# Shaping an antibody against an MbcA/ParS/Xre antitoxin

A leucine ends the target chain, and in the starting model it lies between the antibody's two variable domains, VH and VL, touching framework residues of both. The target is an MbcA/ParS/Xre antitoxin family protein from Pseudomonadaceae. The site takes in its short tail, the helix leading into that tail, and a neighbouring patch rich in aromatic side chains.

Target sequence: MPESGVAEHLEQVEALAIEVFGSRATALAWLASPNFALDGRTPHSLCTTILGALQVRRLLRSIEYGGVL

Starting antibody Fv: VH: QVQLVQSGAEVKKPGSSVKVSCKASGGTFENYAVGWVRQAPGQGLEWVGSVFPDLDMTNYARKFQGRVTITADKSSNIAYMELTSLRFEDTAVYYCARNNVRRRRRRRRRLRTATVVWGQGTTVTVSS VL: QSALTQPPSASGSPGQSVTISCTGTYNDVGKFNRVSWYQQHAGKVPKLMIFEASKRPSGVPDRFSGSKSGNTASLTVSGLQAEDEADYYCSSLNIQENQHVFGGGTKLTVL

This is the structural model for those sequences.
Amino acid sequence: MPESGVAEHLEQVEALAIEVFGSRATALAWLASPNFALDGRTPHSLCTTILGALQVRRLLRSIEYGGVL
Amino acid sequence: QVQLVQSGAEVKKPGSSVKVSCKASGGTFENYAVGWVRQAPGQGLEWVGSVFPDLDMTNYARKFQGRVTITADKSSNIAYMELTSLRFEDTAVYYCARNNVRRRRRRRRRLRTATVVWGQGTTVTVSS
Amino acid sequence: QSALTQPPSASGSPGQSVTISCTGTYNDVGKFNRVSWYQQHAGKVPKLMIFEASKRPSGVPDRFSGSKSGNTASLTVSGLQAEDEADYYCSSLNIQENQHVFGGGTKLTVL
Repeated sequence: MPESGVAEHLEQVEALAIEVFGSRATALAWLASPNFALDGRTPHSLCTTILGALQVRRLLRSIEYGGVL
Repeated sequence: QVQLVQSGAEVKKPGSSVKVSCKASGGTFENYAVGWVRQAPGQGLEWVGSVFPDLDMTNYARKFQGRVTITADKSSNIAYMELTSLRFEDTAVYYCARNNVRRRRRRRRRLRTATVVWGQGTTVTVSS
Repeated sequence: QSALTQPPSASGSPGQSVTISCTGTYNDVGKFNRVSWYQQHAGKVPKLMIFEASKRPSGVPDRFSGSKSGNTASLTVSGLQAEDEADYYCSSLNIQENQHVFGGGTKLTVL
């Protein structure tokens, strides 16, 4: 399956992560780290497909909205 | 003002299940998470799980994985928490909390705000 | 490892400052700023006092302040008042595990 638009989606994921965590360094570290909610996959590894990138965006939104509970 | 009204107290036997409801009135769950927190008698707060209705996502505390189901119905503004295979140590007050942390932009500044509204709590007693 | 460590009690006289600590792991506390503090009076629902380590929701007085250094978050209550007598809980979001964890709570007594 062609993954056209993947680079654009990854860019959006990176921008959202920076916004959610408040620093580029923290966001990039999170994107590169295994995540239990992603079955141990890294967020970056999911961004190789459009559906994976959307899954990462949903996870970031949940961290943003549910940061207190 | 939004209020969260939870279903009434429940007395359950070990091994059974309980489903607690949490209805928002005067507001919705749009752009909010609904967290579930319990407090056993004389004990501290413990997170059970959260649902994100707009994101179709749910996170569960690892301790409850496999025994808890948290859902929300956006059209009715009711969230639910169901806990199965009840044990004596599940005796607690169960709270729902509608919450979010969001950005507000004001004069080109980014301001973070947080809103939390709690339900009144639902006492679940597990006894034989 | 699974819970945040708080002192079980703290006390101060009216007008003084009290600081309550909350120690966890790097992934729970040190790495990210997702630490919150809740106040709970006896028989009442909790109230959010601090989020993102140091921020106050609307309506929380500025005599409540939060900070974080290393793997320890702190809540400071200055100008202590009688109504500050309550239980205080820290919590954090471990974003690698997507788990919210609470500390065991601190009973604050105003002398």

Numbering runs sequentially along each chain and follows no antibody scheme. Antibody residues carry the prefix VH or VL, while residues without one, such as that terminal L69, belong to the target. All structures and binding outcomes here are computational predictions, and none has been measured. Each design is made from, and compared with, the best one so far, called the incumbent.

1. What does VL N98M, in CDR-L3, do to the starting design? It ranks higher and becomes the incumbent. The asparagine forms a hydrogen bond with N35, which the methionine gives up to lie against L59 and I63 on the helix before the tail. A long, flexible, nonpolar side chain suits those two hydrophobic residues, and covering them is probably worth more than the lost polar contact.

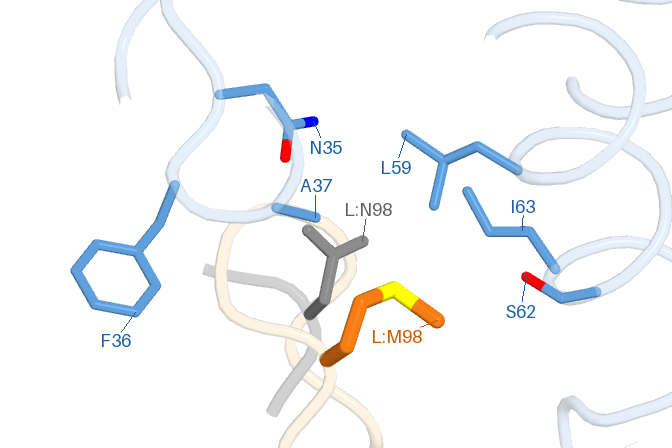
VL N98M is shown with the old side chain in gray, the new one in orange, and target residues including N35, L59 and I63 in blue. Each close-up shows one of several predicted models, with close polar atoms joined by dashes; the text counts only contacts that most of the models share.

2. How does VL E97R, a charge reversal next door, fare? The design ranks about the same, so the incumbent stays. The glutamate only grazes F36, whereas the arginine rests against it, and VL F32 gains contacts around A29 and W30. The added contact brings no evident advantage, which suggests that the sign of the charge matters little here.

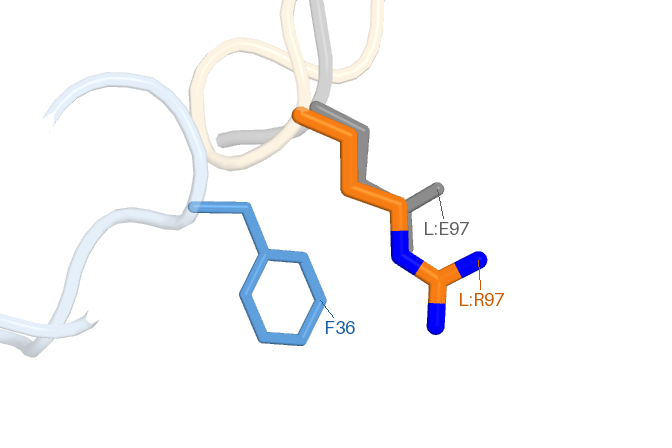
VL E97R is shown beside target F36.

3. What follows from VH F52N in CDR-H2? It ranks lower and is dropped. The phenylalanine covers S62, Y65 and G66, where the helix runs into the tail, while the asparagine reaches only Y65. Hydrogen bonds nearby also change partners, with the backbone bond from VH V101 moving from Y65 to E64. A small polar amide seems a poor substitute for a broad ring on this surface.

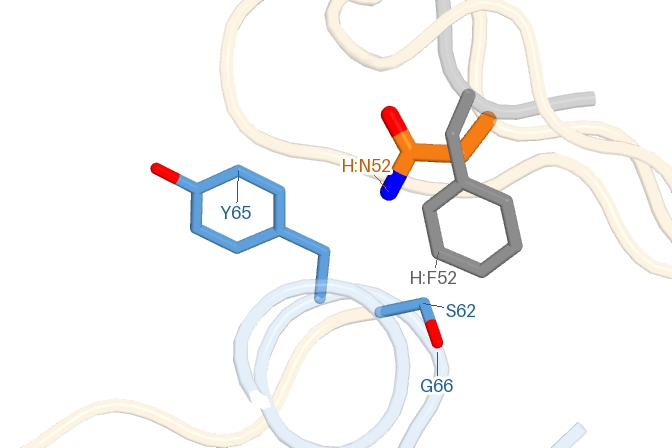
VH F52N appears with target S62, Y65 and G66.

4. Where does VL S36R, in CDR-L1, place the design? Lower than the incumbent, so the serine stays. It makes only a glancing contact with V68, and the arginine extends to G66 and L69. However, VH F52 loses G66, VH N100 loses Y65, and VH R112 loses its hydrogen bond to the E64 backbone. The likely reading is that a bulky residue beside the tail disturbs the fit against VH.

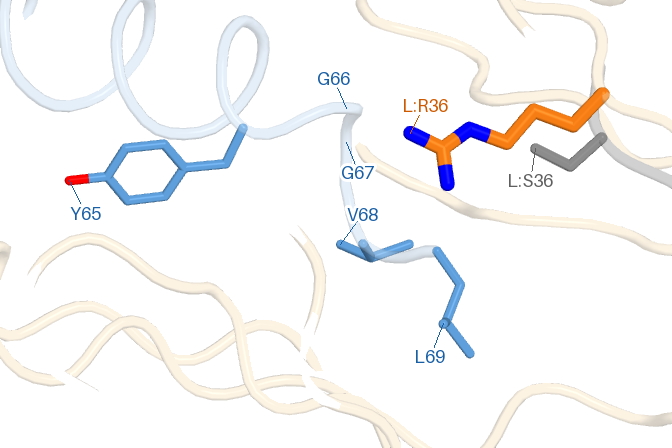
VL S36R is drawn with the target stretch from Y65 to L69.

5. What happens with VH A33E in CDR-H1? This design ranks higher, and the mutation joins VL N98M in the incumbent. The alanine scarcely reaches Y65, but the glutamate forms a hydrogen bond with the backbone of G67. Glycine leaves its backbone accessible, and a carboxylate is a good acceptor for an amide NH, so this bond may explain the gain. Other contacts shift too: VL R34 switches from the V20 backbone to that of I63, VL I95 bonds to the W30 backbone, and VL M98 reaches A37.

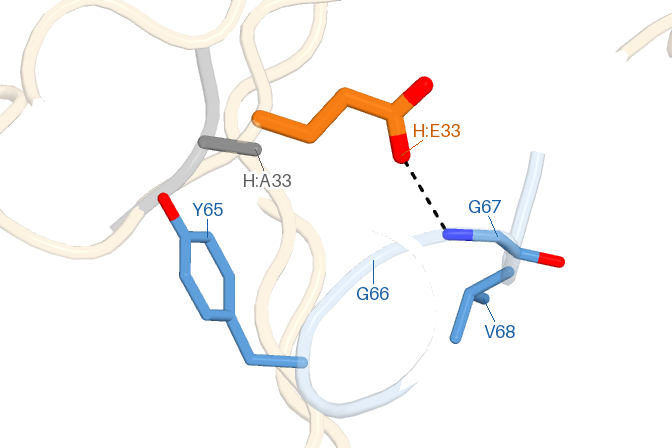
VH A33E is shown near target Y65, G66, G67 and V68.

6. How does the model respond to VH L55H in CDR-H2? The design ranks far lower and is discarded. The leucine fits against R61, S62 and Y65, whereas the histidine merely skims R58, S62 and Y65. Nearby VH M57 also loses its contact with S62. This face of the helix appears to favor an aliphatic partner, which can lie along the tyrosine ring and the carbon stem of the arginine.

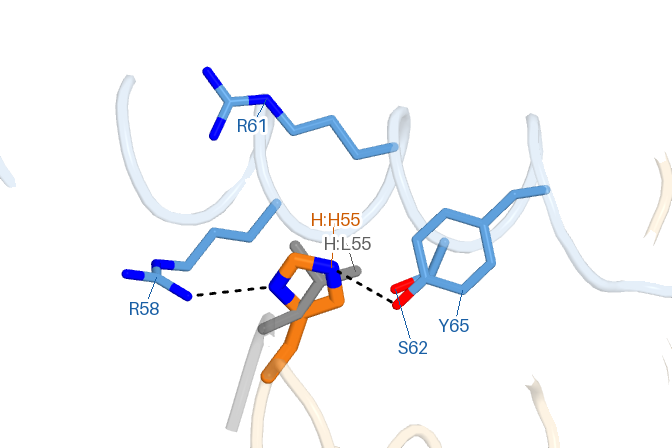
VH L55H appears with target R58, R61, S62 and Y65.

7. What comes of VH Y32K in CDR-H1? It ranks lower, leaving the incumbent in place. The original tyrosine only brushes target Y65, and the lysine has no lasting contact with the target. That small direct change hardly explains the result. Since VH N99 and VH W118 both lose contact with L69, the tyrosine may act indirectly, by supporting the antibody's shape around the tail.

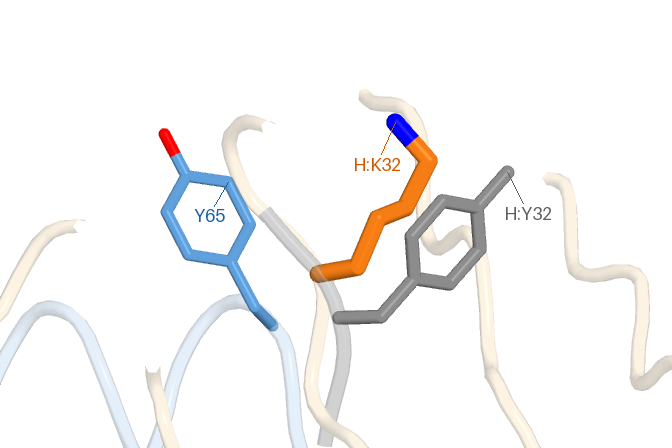
VH Y32K is shown with target Y65.

8. Does VH V101I, in CDR-H3, alter the ranking? Not appreciably, and the valine is kept. Both residues make a backbone-to-backbone hydrogen bond with Y65 and sit against Y65 and V68. New contacts appear elsewhere, including a salt bridge from VH R110 to E19, without lifting the design. The isoleucine seems simply to do the valine's job.

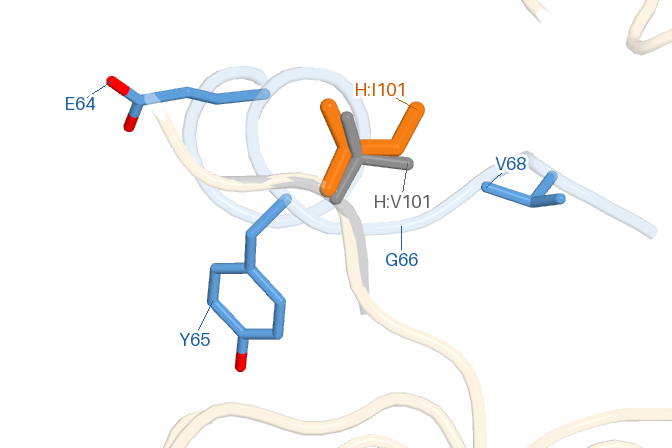
VH V101I is drawn among target E64, Y65, G66 and V68.

9. And what of VH V101L at the same position? This design also ranks level with the incumbent and is not carried forward. The leucine preserves the backbone bond and the contacts with Y65 and V68. Around it, V68 gains partners while G66 and L69 lose some. With valine, isoleucine and leucine performing alike, the exact branching of this aliphatic side chain looks unimportant.

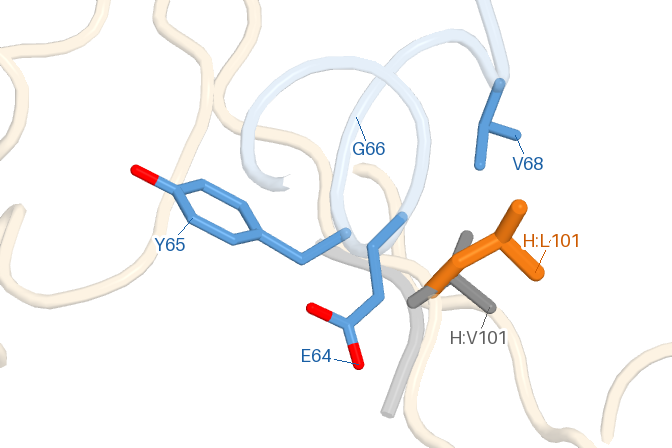
VH V101L is drawn among target E64, Y65, G66 and V68.

10. How does VH F52N fare now that the incumbent carries VH A33E? It ranks far lower, and the phenylalanine remains. In place of the ring's contacts with S62, Y65 and G66, the asparagine manages only a faint touch on S62 and Y65, and VH L55 loses Y65 as well. A drop in both backgrounds strengthens the inference that the ring is central to the fit against the helix.

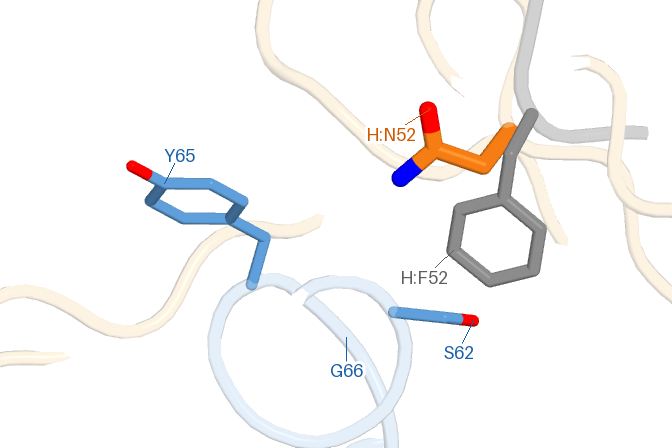
VH F52N is shown beside target S62, Y65 and G66.

11. What is the effect of VL F32I in CDR-L1? The design ranks higher and takes over as the incumbent. The phenylalanine leans on T26, while the isoleucine meets F21, which VL I95 also contacts. Exchanging a partly polar partner for an aromatic one plausibly makes a better hydrophobic cluster. VH R62 also gains contact with F36 and VL Q96 bonds to the P34 backbone, although VH F52 slips off G66 and VH V101 no longer rests against Y65.

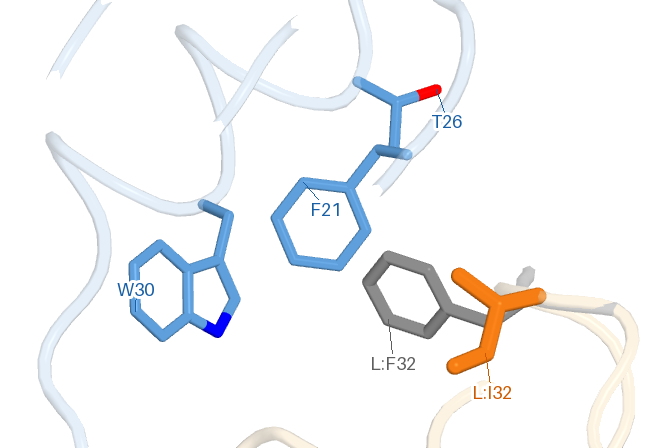
VL F32I appears with target F21, T26 and W30.

12. Where does VH Y32S, in CDR-H1, land? It ranks lower and is set aside. Serine, like tyrosine, has only marginal contact with Y65. Elsewhere, despite some new contacts, hydrogen bonds to the target backbone disappear: VH E33 to G67, VH V101 to Y65, and VL R34 to I63. Both lysine and serine thus unsettle other residues' contacts, consistent with a supporting role for the tyrosine.

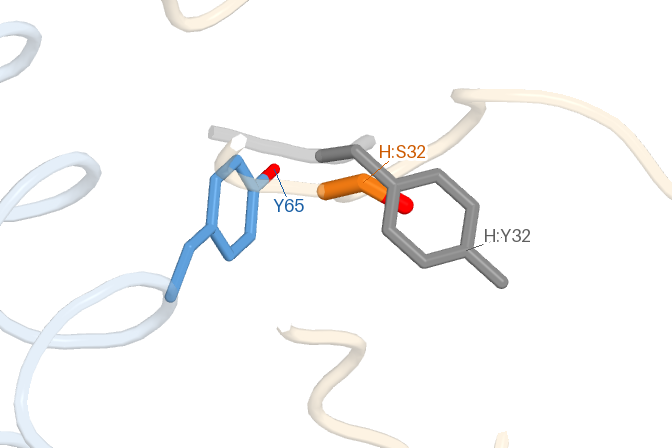
VH Y32S is shown with target Y65.

13. What does VL E97Y, in CDR-L3, do to the ranking? It leaves it essentially unchanged, and the incumbent stands. By now the glutamate already lies against F36, and the tyrosine does the same with no changes elsewhere. Acidic, basic and aromatic residues have all served about equally, so this position appears permissive.

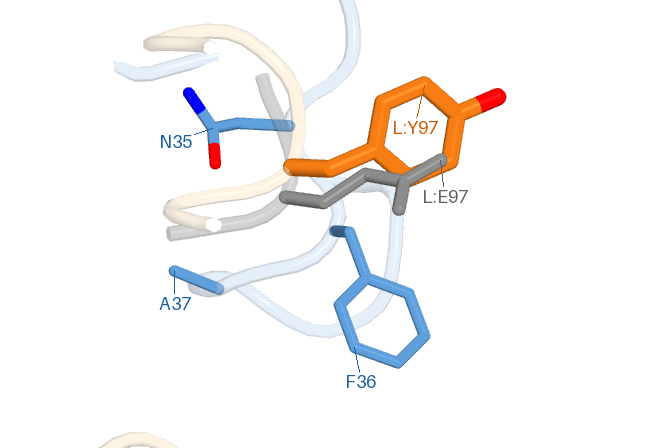
VL E97Y is drawn beside target N35, F36 and A37.

14. How does VH R103S, in CDR-H3, compare? The two designs rank about equally, so the arginine is retained. It forms a salt bridge with E19, whereas the serine makes no persistent target contact. Losing the bridge has no clear cost, perhaps because the attraction between the charges only just repays the price of partly removing them from water.

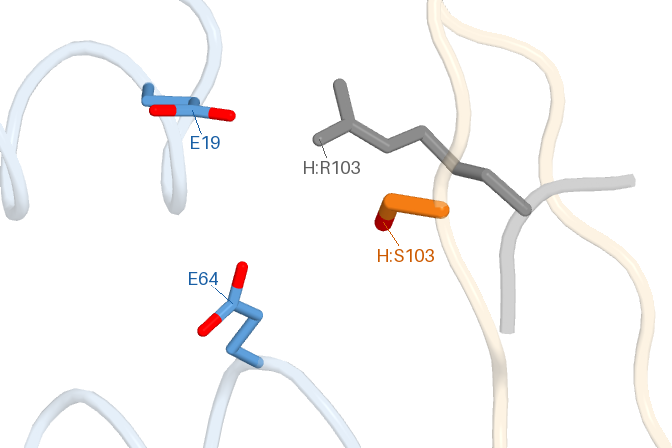
VH R103S appears with target E19 and E64.

15. What results from VH V116Y near the end of CDR-H3? The design ranks lower and is not kept. The valine nestles against V68, while the tyrosine gives that up and only just reaches L69. New hydrogen bonds form to the tail's backbone, but VH F52 loses Y65, and VH V101 loses both its bond to Y65 and its contact with V68. The larger ring probably shifts the tail and the end of the helix out of their previous fit.

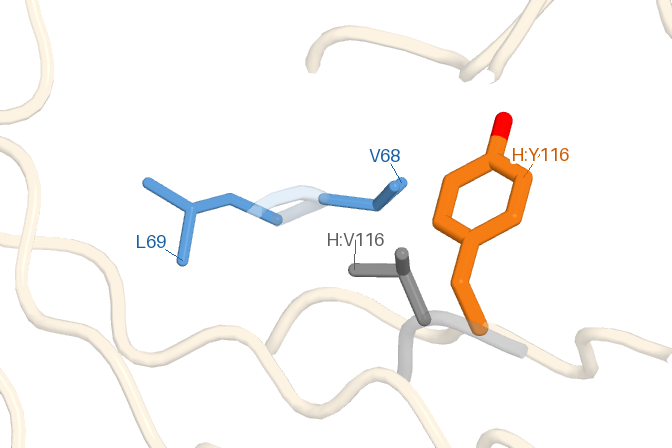
VH V116Y is shown next to target V68 and L69.

The best design overall is design 11, which combines VH A33E with VL F32I/N98M. It ranks far higher than the starting antibody, and its interface is predicted with confidence.

Final antibody Fv: VH: QVQLVQSGAEVKKPGSSVKVSCKASGGTFENYEVGWVRQAPGQGLEWVGSVFPDLDMTNYARKFQGRVTITADKSSNIAYMELTSLRFEDTAVYYCARNNVRRRRRRRRRLRTATVVWGQGTTVTVSS VL: QSALTQPPSASGSPGQSVTISCTGTYNDVGKINRVSWYQQHAGKVPKLMIFEASKRPSGVPDRFSGSKSGNTASLTVSGLQAEDEADYYCSSLNIQEMQHVFGGGTKLTVL

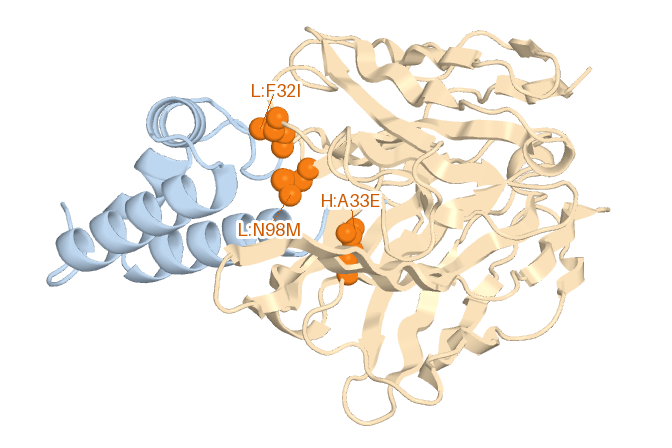
The final complex is shown with the target in pale blue, the antibody in pale orange, and the side chains of VH A33E and VL F32I/N98M as orange spheres.

Against this target, the predictions favor nonpolar cover for the helix from R58 to Y65: an aromatic ring at VH 52, leucine at VH 55 and methionine at VL 98. On the adjoining aromatic patch they favor isoleucine over phenylalanine at VL 32, where it joins VL I95 against F21.

Along the tail, they favor hydrogen bonds to the target backbone, notably from a glutamate at VH 33 to G67, with aliphatic residues at VH 101 and VH 116 beside V68. Tyrosine is preferred at VH 32 despite its slight direct contact, while VL 97 and VH 103 tolerate the replacements tried. The changes to avoid, by these predictions, are polar substitutes at VH 52 and VH 55, and bulky side chains beside the tail at VL 36 and VH 116.